Q: The target is a polymerase nucleotidyl transferase domain-containing protein from the FCB group.

Target sequence: MDPRASIRPVLDRMVQRLADEYAPERIVLFGSHAAGTADADSDIDLLIVKDTSERFLDRWTTVQRLLTGLHFSIPVETLHFSIPVETIVLTPTEVETRIESGDAFLHTILDQGEILYES

Starting minibinder sequence: QKRVKFELEVYDGGKRFVFSAEIEVENFEAEFDRFMREVQAYLAERFEEDEPVRIRMRIIEQD

Co-folded model of the target and the binder:
Amino acid sequence: MDPRASIRPVLDRMVQRLADEYAPERIVLFGSHAAGTADADSDIDLLIVKDTSERFLDRWTTVQRLLTGLHFSIPVETLHFSIPVETIVLTPTEVETRIESGDAFLHTILDQGEILYES
Amino acid sequence: QKRVKFELEVYDGGKRFVFSAEIEVENFEAEFDRFMREVQAYLAERFEEDEPVRIRMRIIEQD
Repeated sequence: MDPRASIRPVLDRMVQRLADEYAPERIVLFGSHAAGTADADSDIDLLIVKDTSERFLDRWTTVQRLLTGLHFSIPVETLHFSIPVETIVLTPTEVETRIESGDAFLHTILDQGEILYES
Repeated sequence: QKRVKFELEVYDGGKRFVFSAEIEVENFEAEFDRFMREVQAYLAERFEEDEPVRIRMRIIEQD
């Protein structure tokens, strides 16, 4: 068993679904998968940058509906969706504001994360 | 008829909320929308808007 069996097919499908149906400005992979330190149980961690007037929880609800719906539409043998997915959805202005105020967490994501999608 | 169980963890500045649901796959969109409306209503009284919310979701399959 290859513990590094790629999450890339799952990531590609998630990115395609979000690009097609949410149209974010950017999707950034962060956390252990982006750092190359992930194991079989590691979360998929995504920052989604979307210019929107939606309230914070409404953005998340939209994203989670799309990602959970994707789980039910792919073959059963695809176990990658049993891996927890953590999402953060911010507007470009919120990203800029938090960076200017010294948000170390967001600095790390933008500095060390992997850009999966950029419109 | 197929049902799946999932957990939703919401983190807001040190506060942790955990929700779970069991949803019929064939009715996924309607049941998920209803579940999320209940979560949002619950959080609206307890949520602080100033901090980024980290939301973690895991699907636990049922046979």

A: The structures and binding effects discussed here are all computed, and only experiments could confirm them.

Q: What happens when the binder takes L8V, E49D and I55L together?

A: The calculation favors this design, which becomes the baseline. In the binder's first strand, the smaller V8 still rests against target W60. Loop residue 49 loses its salt bridge to target R55. In the third strand, L55 gives up a backbone hydrogen bond to target T87 but reaches target F56 and L57 as well as W60. Broader coverage of that hydrophobic patch may help, though no single change can be credited.

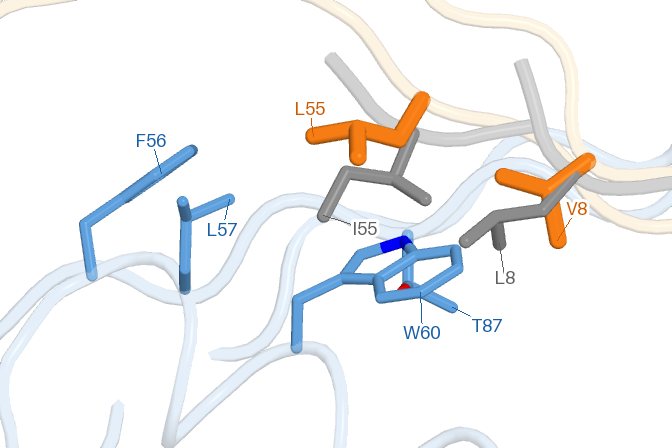
Binder changes I55L and L8V near target F56, L57, W60 and T87, with old side chains gray, new ones orange and target residues blue. The close-ups each come from a single predicted structure, whose polar contacts are dashed; the discussion ignores those that don't recur across predictions.

Q: How do Q40Y, R54Y and R58Y fare?

A: They are predicted to be very damaging, so the baseline stays. There, Q40 in the binder's helix hydrogen-bonds to target D58, T61 and the backbone of L57. Binder R54 forms a salt bridge with target E86, and binder R58 lies against target S82 and P84. With the three tyrosines, the binder cannot be placed reliably, leaving no new contacts to interpret.

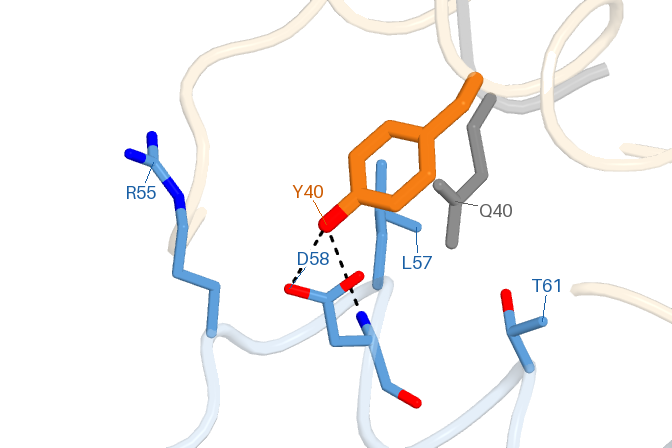
Binder change Q40Y with target R55, L57, D58 and T61.

Q: What about M57Y on its own?

A: It is disfavored by the calculation and is dropped. This third-strand position keeps its backbone hydrogen bond to target V85 and its contact with target Q64, but the side chain trades target W60 for V85. A rigid ring with a polar tip may suit this site less well than flexible methionine.

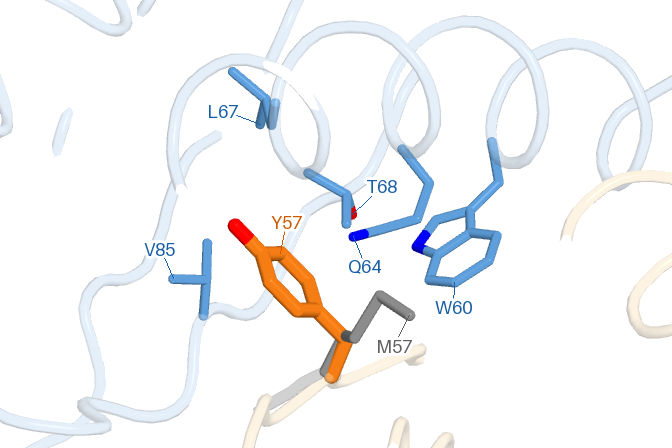
Binder change M57Y among target W60, Q64, T68 and V85.

Q: And V53M, R54K and R58I in combination?

A: The prediction is that they are damaging, and none is kept. Binder M53 reaches target L57 from its loop, while binder L55 loses that contact. Binder K54 retains the positive charge but loses arginine's salt bridge to target E86 and its contact with target F105. Binder I58 holds target P84 but lets go of S82. The lost arginine contacts are a plausible cost, though their effect is not isolated.

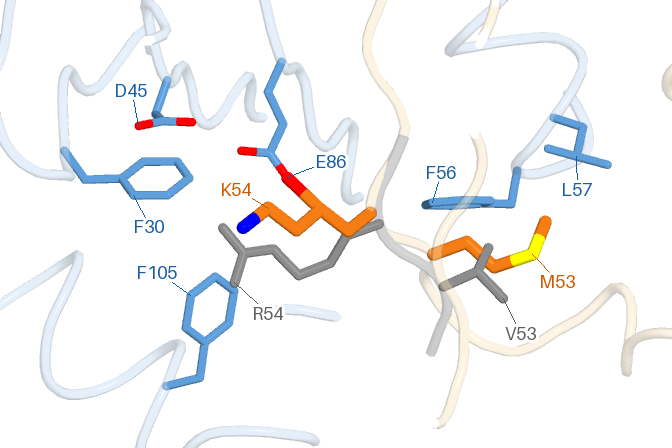
Binder changes R54K and V53M with target F56, L57, E86 and F105.

Q: What does F28V do?

A: It is predicted to be advantageous and joins the baseline. The phenylalanine in the binder's helix spans target T68, G69 and F72, whereas valine meets only F72. Binder L55 also loses touch with target L57. These losses do not explain the gain, although a compact hydrophobic group may fit more comfortably beside the target's ring.

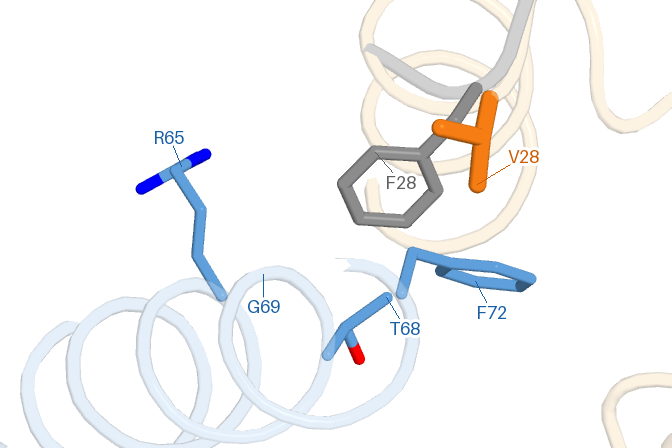
Binder change F28V beside target T68, G69 and F72.

Q: What if that position becomes serine, with V28S?

A: The calculation strongly disfavors it, and valine stays. Serine leaves target F72 and only grazes target L70. Binder V25 also comes away from target F72, and binder Q40 loses its hold on target L57. A small polar group seems a poor partner for the aromatic surface, and the disturbance appears to spread along the interface.

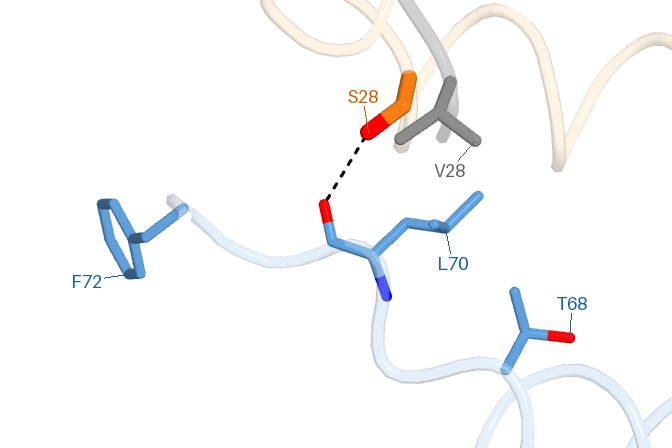
Binder change V28S with target T68, L70 and F72.

Q: How does L55W compare with the baseline?

A: It is predicted to be highly damaging, so leucine remains. In the current baseline, binder L55 sits against target W60. Tryptophan keeps that contact, adds target L57 and restores the backbone hydrogen bond to target T87, so the contacts do not account for the result. The bulky ring may be hard to accommodate between the binder's strand and the target's helix.

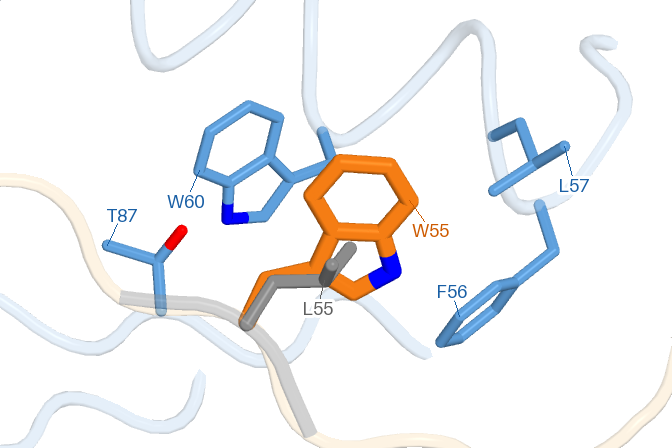
Binder change L55W near target F56, L57, W60 and T87.

Q: What is the outcome of V28A?

A: Alanine is disfavored by the calculation, though less severely than serine, and is set aside. Like valine, it touches target F72, but with less nonpolar surface to offer. Taken together, the single changes at binder position 28 suggest a preference for a medium-sized hydrophobic side chain.

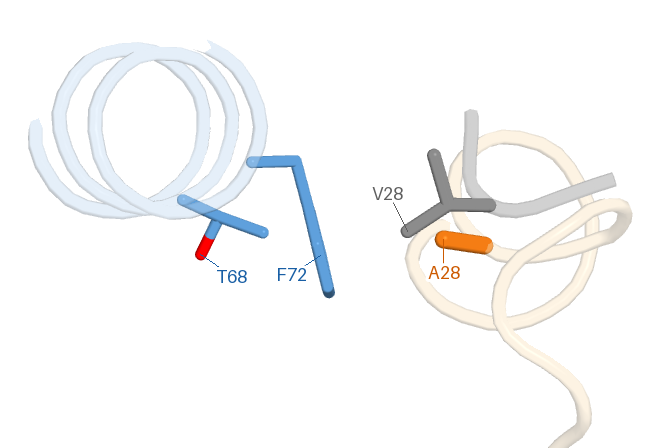
Binder change V28A next to target T68 and F72.

Q: And V53L, in the loop before the third strand?

A: This change is favored by the calculation and is carried forward. Valine and leucine both only brush target F56 and L57. The differences lie elsewhere: binder L55 now settles against both of those residues, and binder F32 reaches target T61. Leucine may therefore act indirectly, by adjusting how the binder sits.

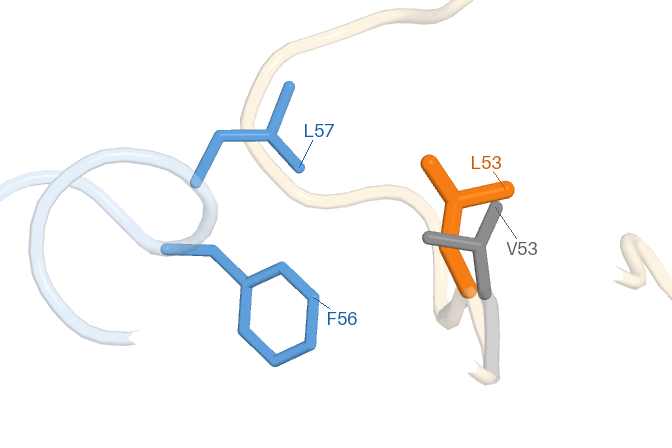
Binder change V53L alongside target F56 and L57.

Q: What comes of reversing a charge with E61K?

A: The reversal is predicted to be damaging and is not adopted. Glutamate, near the end of the binder's third strand, makes only glancing contact with target H71 and S82. Lysine leans on target F81, and binder I59 gains a backbone hydrogen bond to target S82, while binder F32 loses target T61. This mixed exchange offers no clear cause.

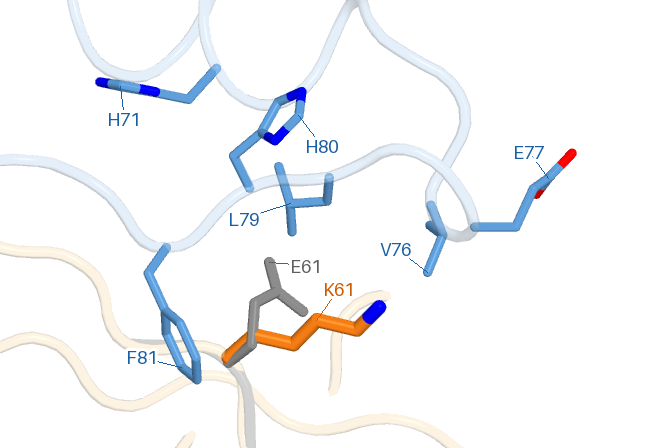
Binder change E61K with target H71, E77, H80 and F81.

Q: How does a design with V28F, L55I and M57F do?

A: It is predicted to be tolerated, about level with the baseline, which stays in place. Binder F28 spreads over target T68, H71 and F72, and binder E29 gains a salt bridge to target R65. However, binder V4 and V25 lose target F72, and binder I55 keeps target W60 without F56 or L57. Binder F57 has the same partners as methionine. Gains and losses may cancel.

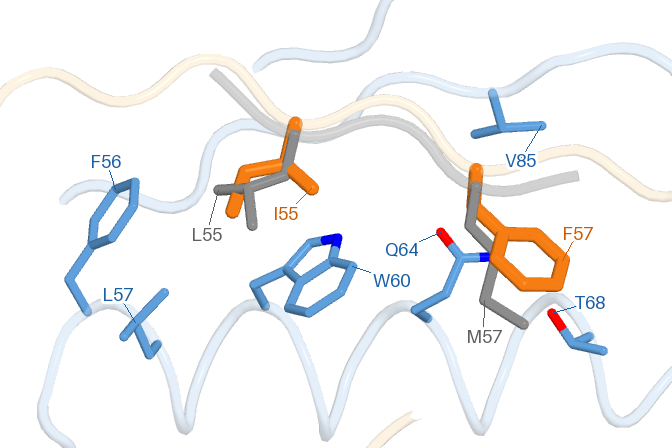
Binder changes L55I and M57F among target F56, L57, W60, Q64 and V85.

Q: What about removing a charge with E61Q?

A: The calculation finds little difference, so the baseline keeps glutamate. Glutamine still skims target S82 but no longer H71, and binder F32 loses target T61. The negative charge seems dispensable at this position, even though lysine is disfavored there.

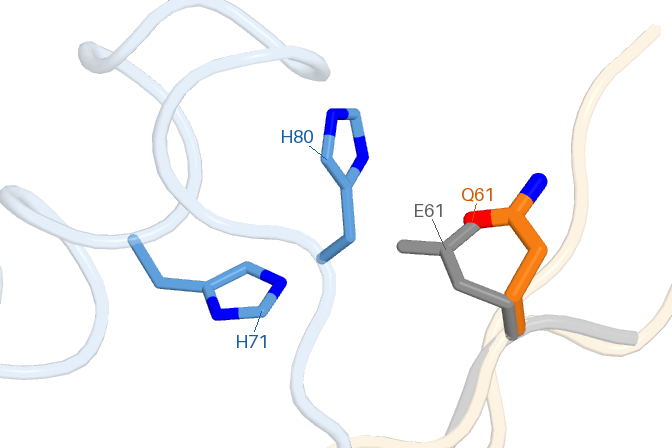
Binder change E61Q near target H71 and H80.

Q: What do Q40V, E51Q and M57F give together?

A: The combination is predicted to be advantageous, and all three enter the baseline. Binder V40 gives up glutamine's hydrogen bonds but stays against target L57, while its neighbor V39 gains target W60. Binder loop position 51 has no lasting target contact before or after. Binder F57 preserves the contact with target Q64 and the backbone hydrogen bond to target V85. A more hydrophobic helix face may suit this part of the target, but the contributions cannot be separated.

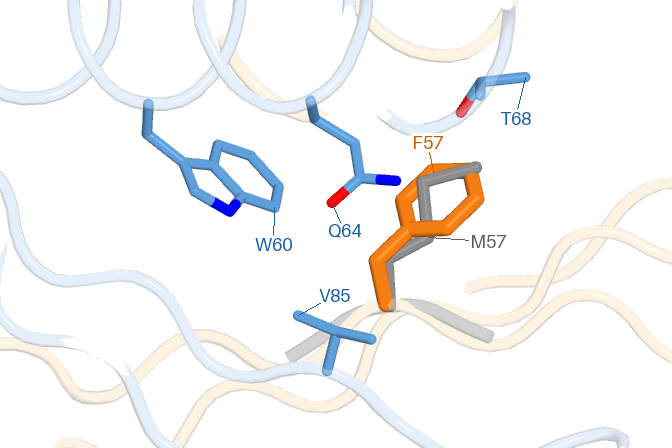
Binder change M57F with target W60, Q64, T68 and V85.

Q: And F32Y, D33L and F57Y?

A: That design is heavily disfavored by the calculation and is discarded. In the binder's helix, Y32 keeps target T68 but loses Q64 and R65, and binder L33 touches target R65 without aspartate's salt bridge. Binder Y57 adds a hydrogen bond to target H71. Losing the charge pair may matter, and tyrosine at 57 is also disfavored as a replacement for methionine, so the cost could be shared.

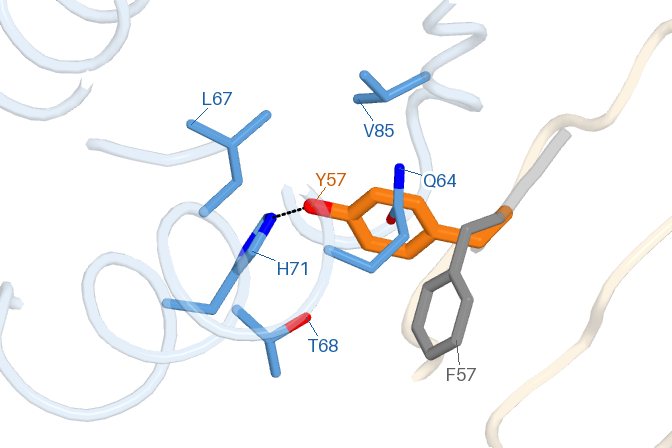
Binder change F57Y among target Q64, T68, H71 and V85.

Q: What is the effect of F32R, M36I and F57M?

A: They are predicted to be severely damaging, leaving the baseline as it is. Binder R32 hydrogen-bonds to target T68 but puts a positive charge close to target R65. Binder I36 retains target T61 while losing W60 and Q64. Binder M57 keeps its backbone bond to target V85 but also loses target Q64. Charge repulsion and thinner packing probably both contribute.

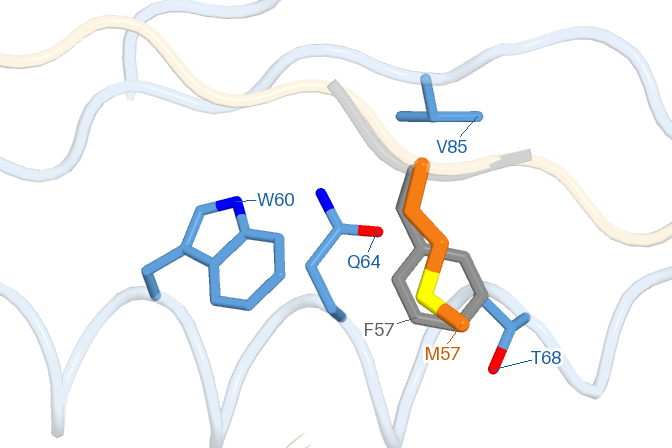
Binder change F57M near target W60, Q64, T68 and V85.

Q: How does L53Y turn out?

A: The calculation disfavors it, and leucine is retained. Tyrosine presses against target F56 and L57, which leucine scarcely reaches. Meanwhile, binder D49 loses its packing against target F56, and binder R56 shifts from target E86 to P84. The larger ring may win its contacts at its neighbors' expense.

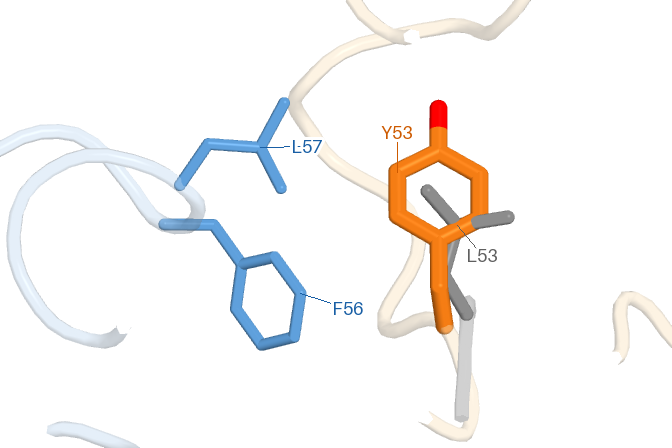
Binder change L53Y beside target F56 and L57.

Q: What happens with R56Y?

A: It is predicted to be tolerated, with no clear gain, so arginine stays. In the binder's third strand, tyrosine gives up the salt bridge to target D43 while still touching that residue, adds target P84 and hydrogen-bonds to target E86. Binder R58 loses its hydrogen bond to the backbone of target S82. The new interactions may roughly replace the old.

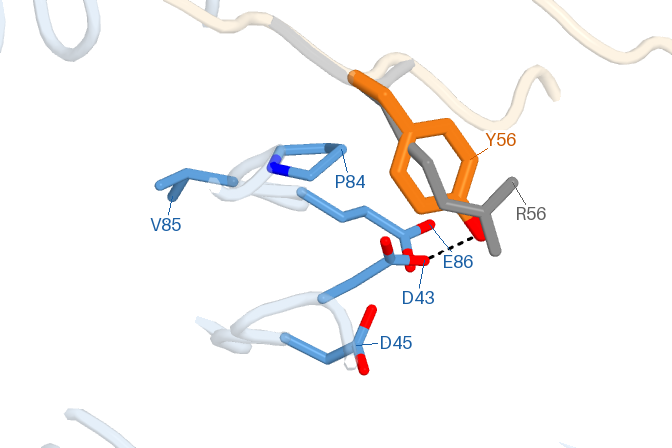
Binder change R56Y with target D43, P84 and E86.

Q: Which design comes out best overall?

A: The one carrying L8V, F28V, Q40V, E49D, E51Q, V53L, I55L and M57F. The calculation strongly favors it over the start, and its interface is modelled with confidence.

Its sequence: QKRVKFEVEVYDGGKRFVFSAEIEVENVEAEFDRFMREVVAYLAERFEDDQPLRLRFRIIEQD

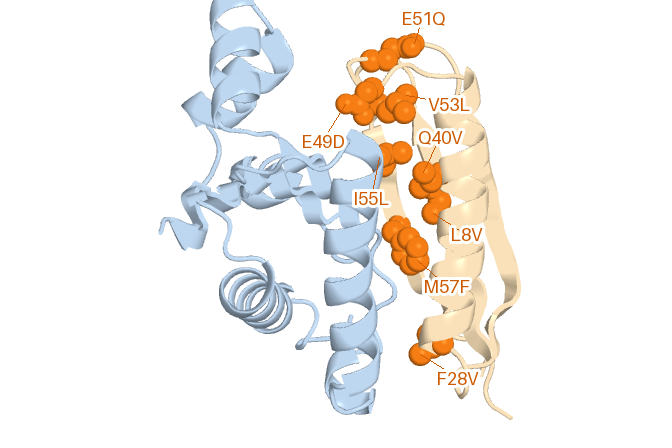
The whole final complex, with the target pale blue, the binder pale orange and side chains that differ from the start as orange spheres.

Q: What does this target want from a binder?

A: The predictions favor hydrophobic side chains of the right size along the target's helical surface. Binder V4, F6, V25, V28 and I59 gather around target F72, while binder V8, M36, V39, V40, L43 and L55 cover the patch formed by target F56, L57 and W60. Single changes support valine at binder position 28 and leucine at 53, and prefer leucine to tryptophan at 55. Binder F32 and F57 lie against target Q64, with the backbone at 57 bonded to target V85, though support for those rings comes only from combined changes.

Around this core, the favored design pairs charges: binder D33 with target R65, binder D49 with target R55, binder R54 with target E86, and binder R56 with target D43. Tyrosine is tolerated at binder position 56, as is glutamine at 61.

On the binder, the predictions argue against serine or alanine at 28, tyrosine at 53 or 57, tryptophan at 55 and lysine at 61. Less directly, they also discourage placing a positive charge beside target R65 or giving up binder D33 or R54.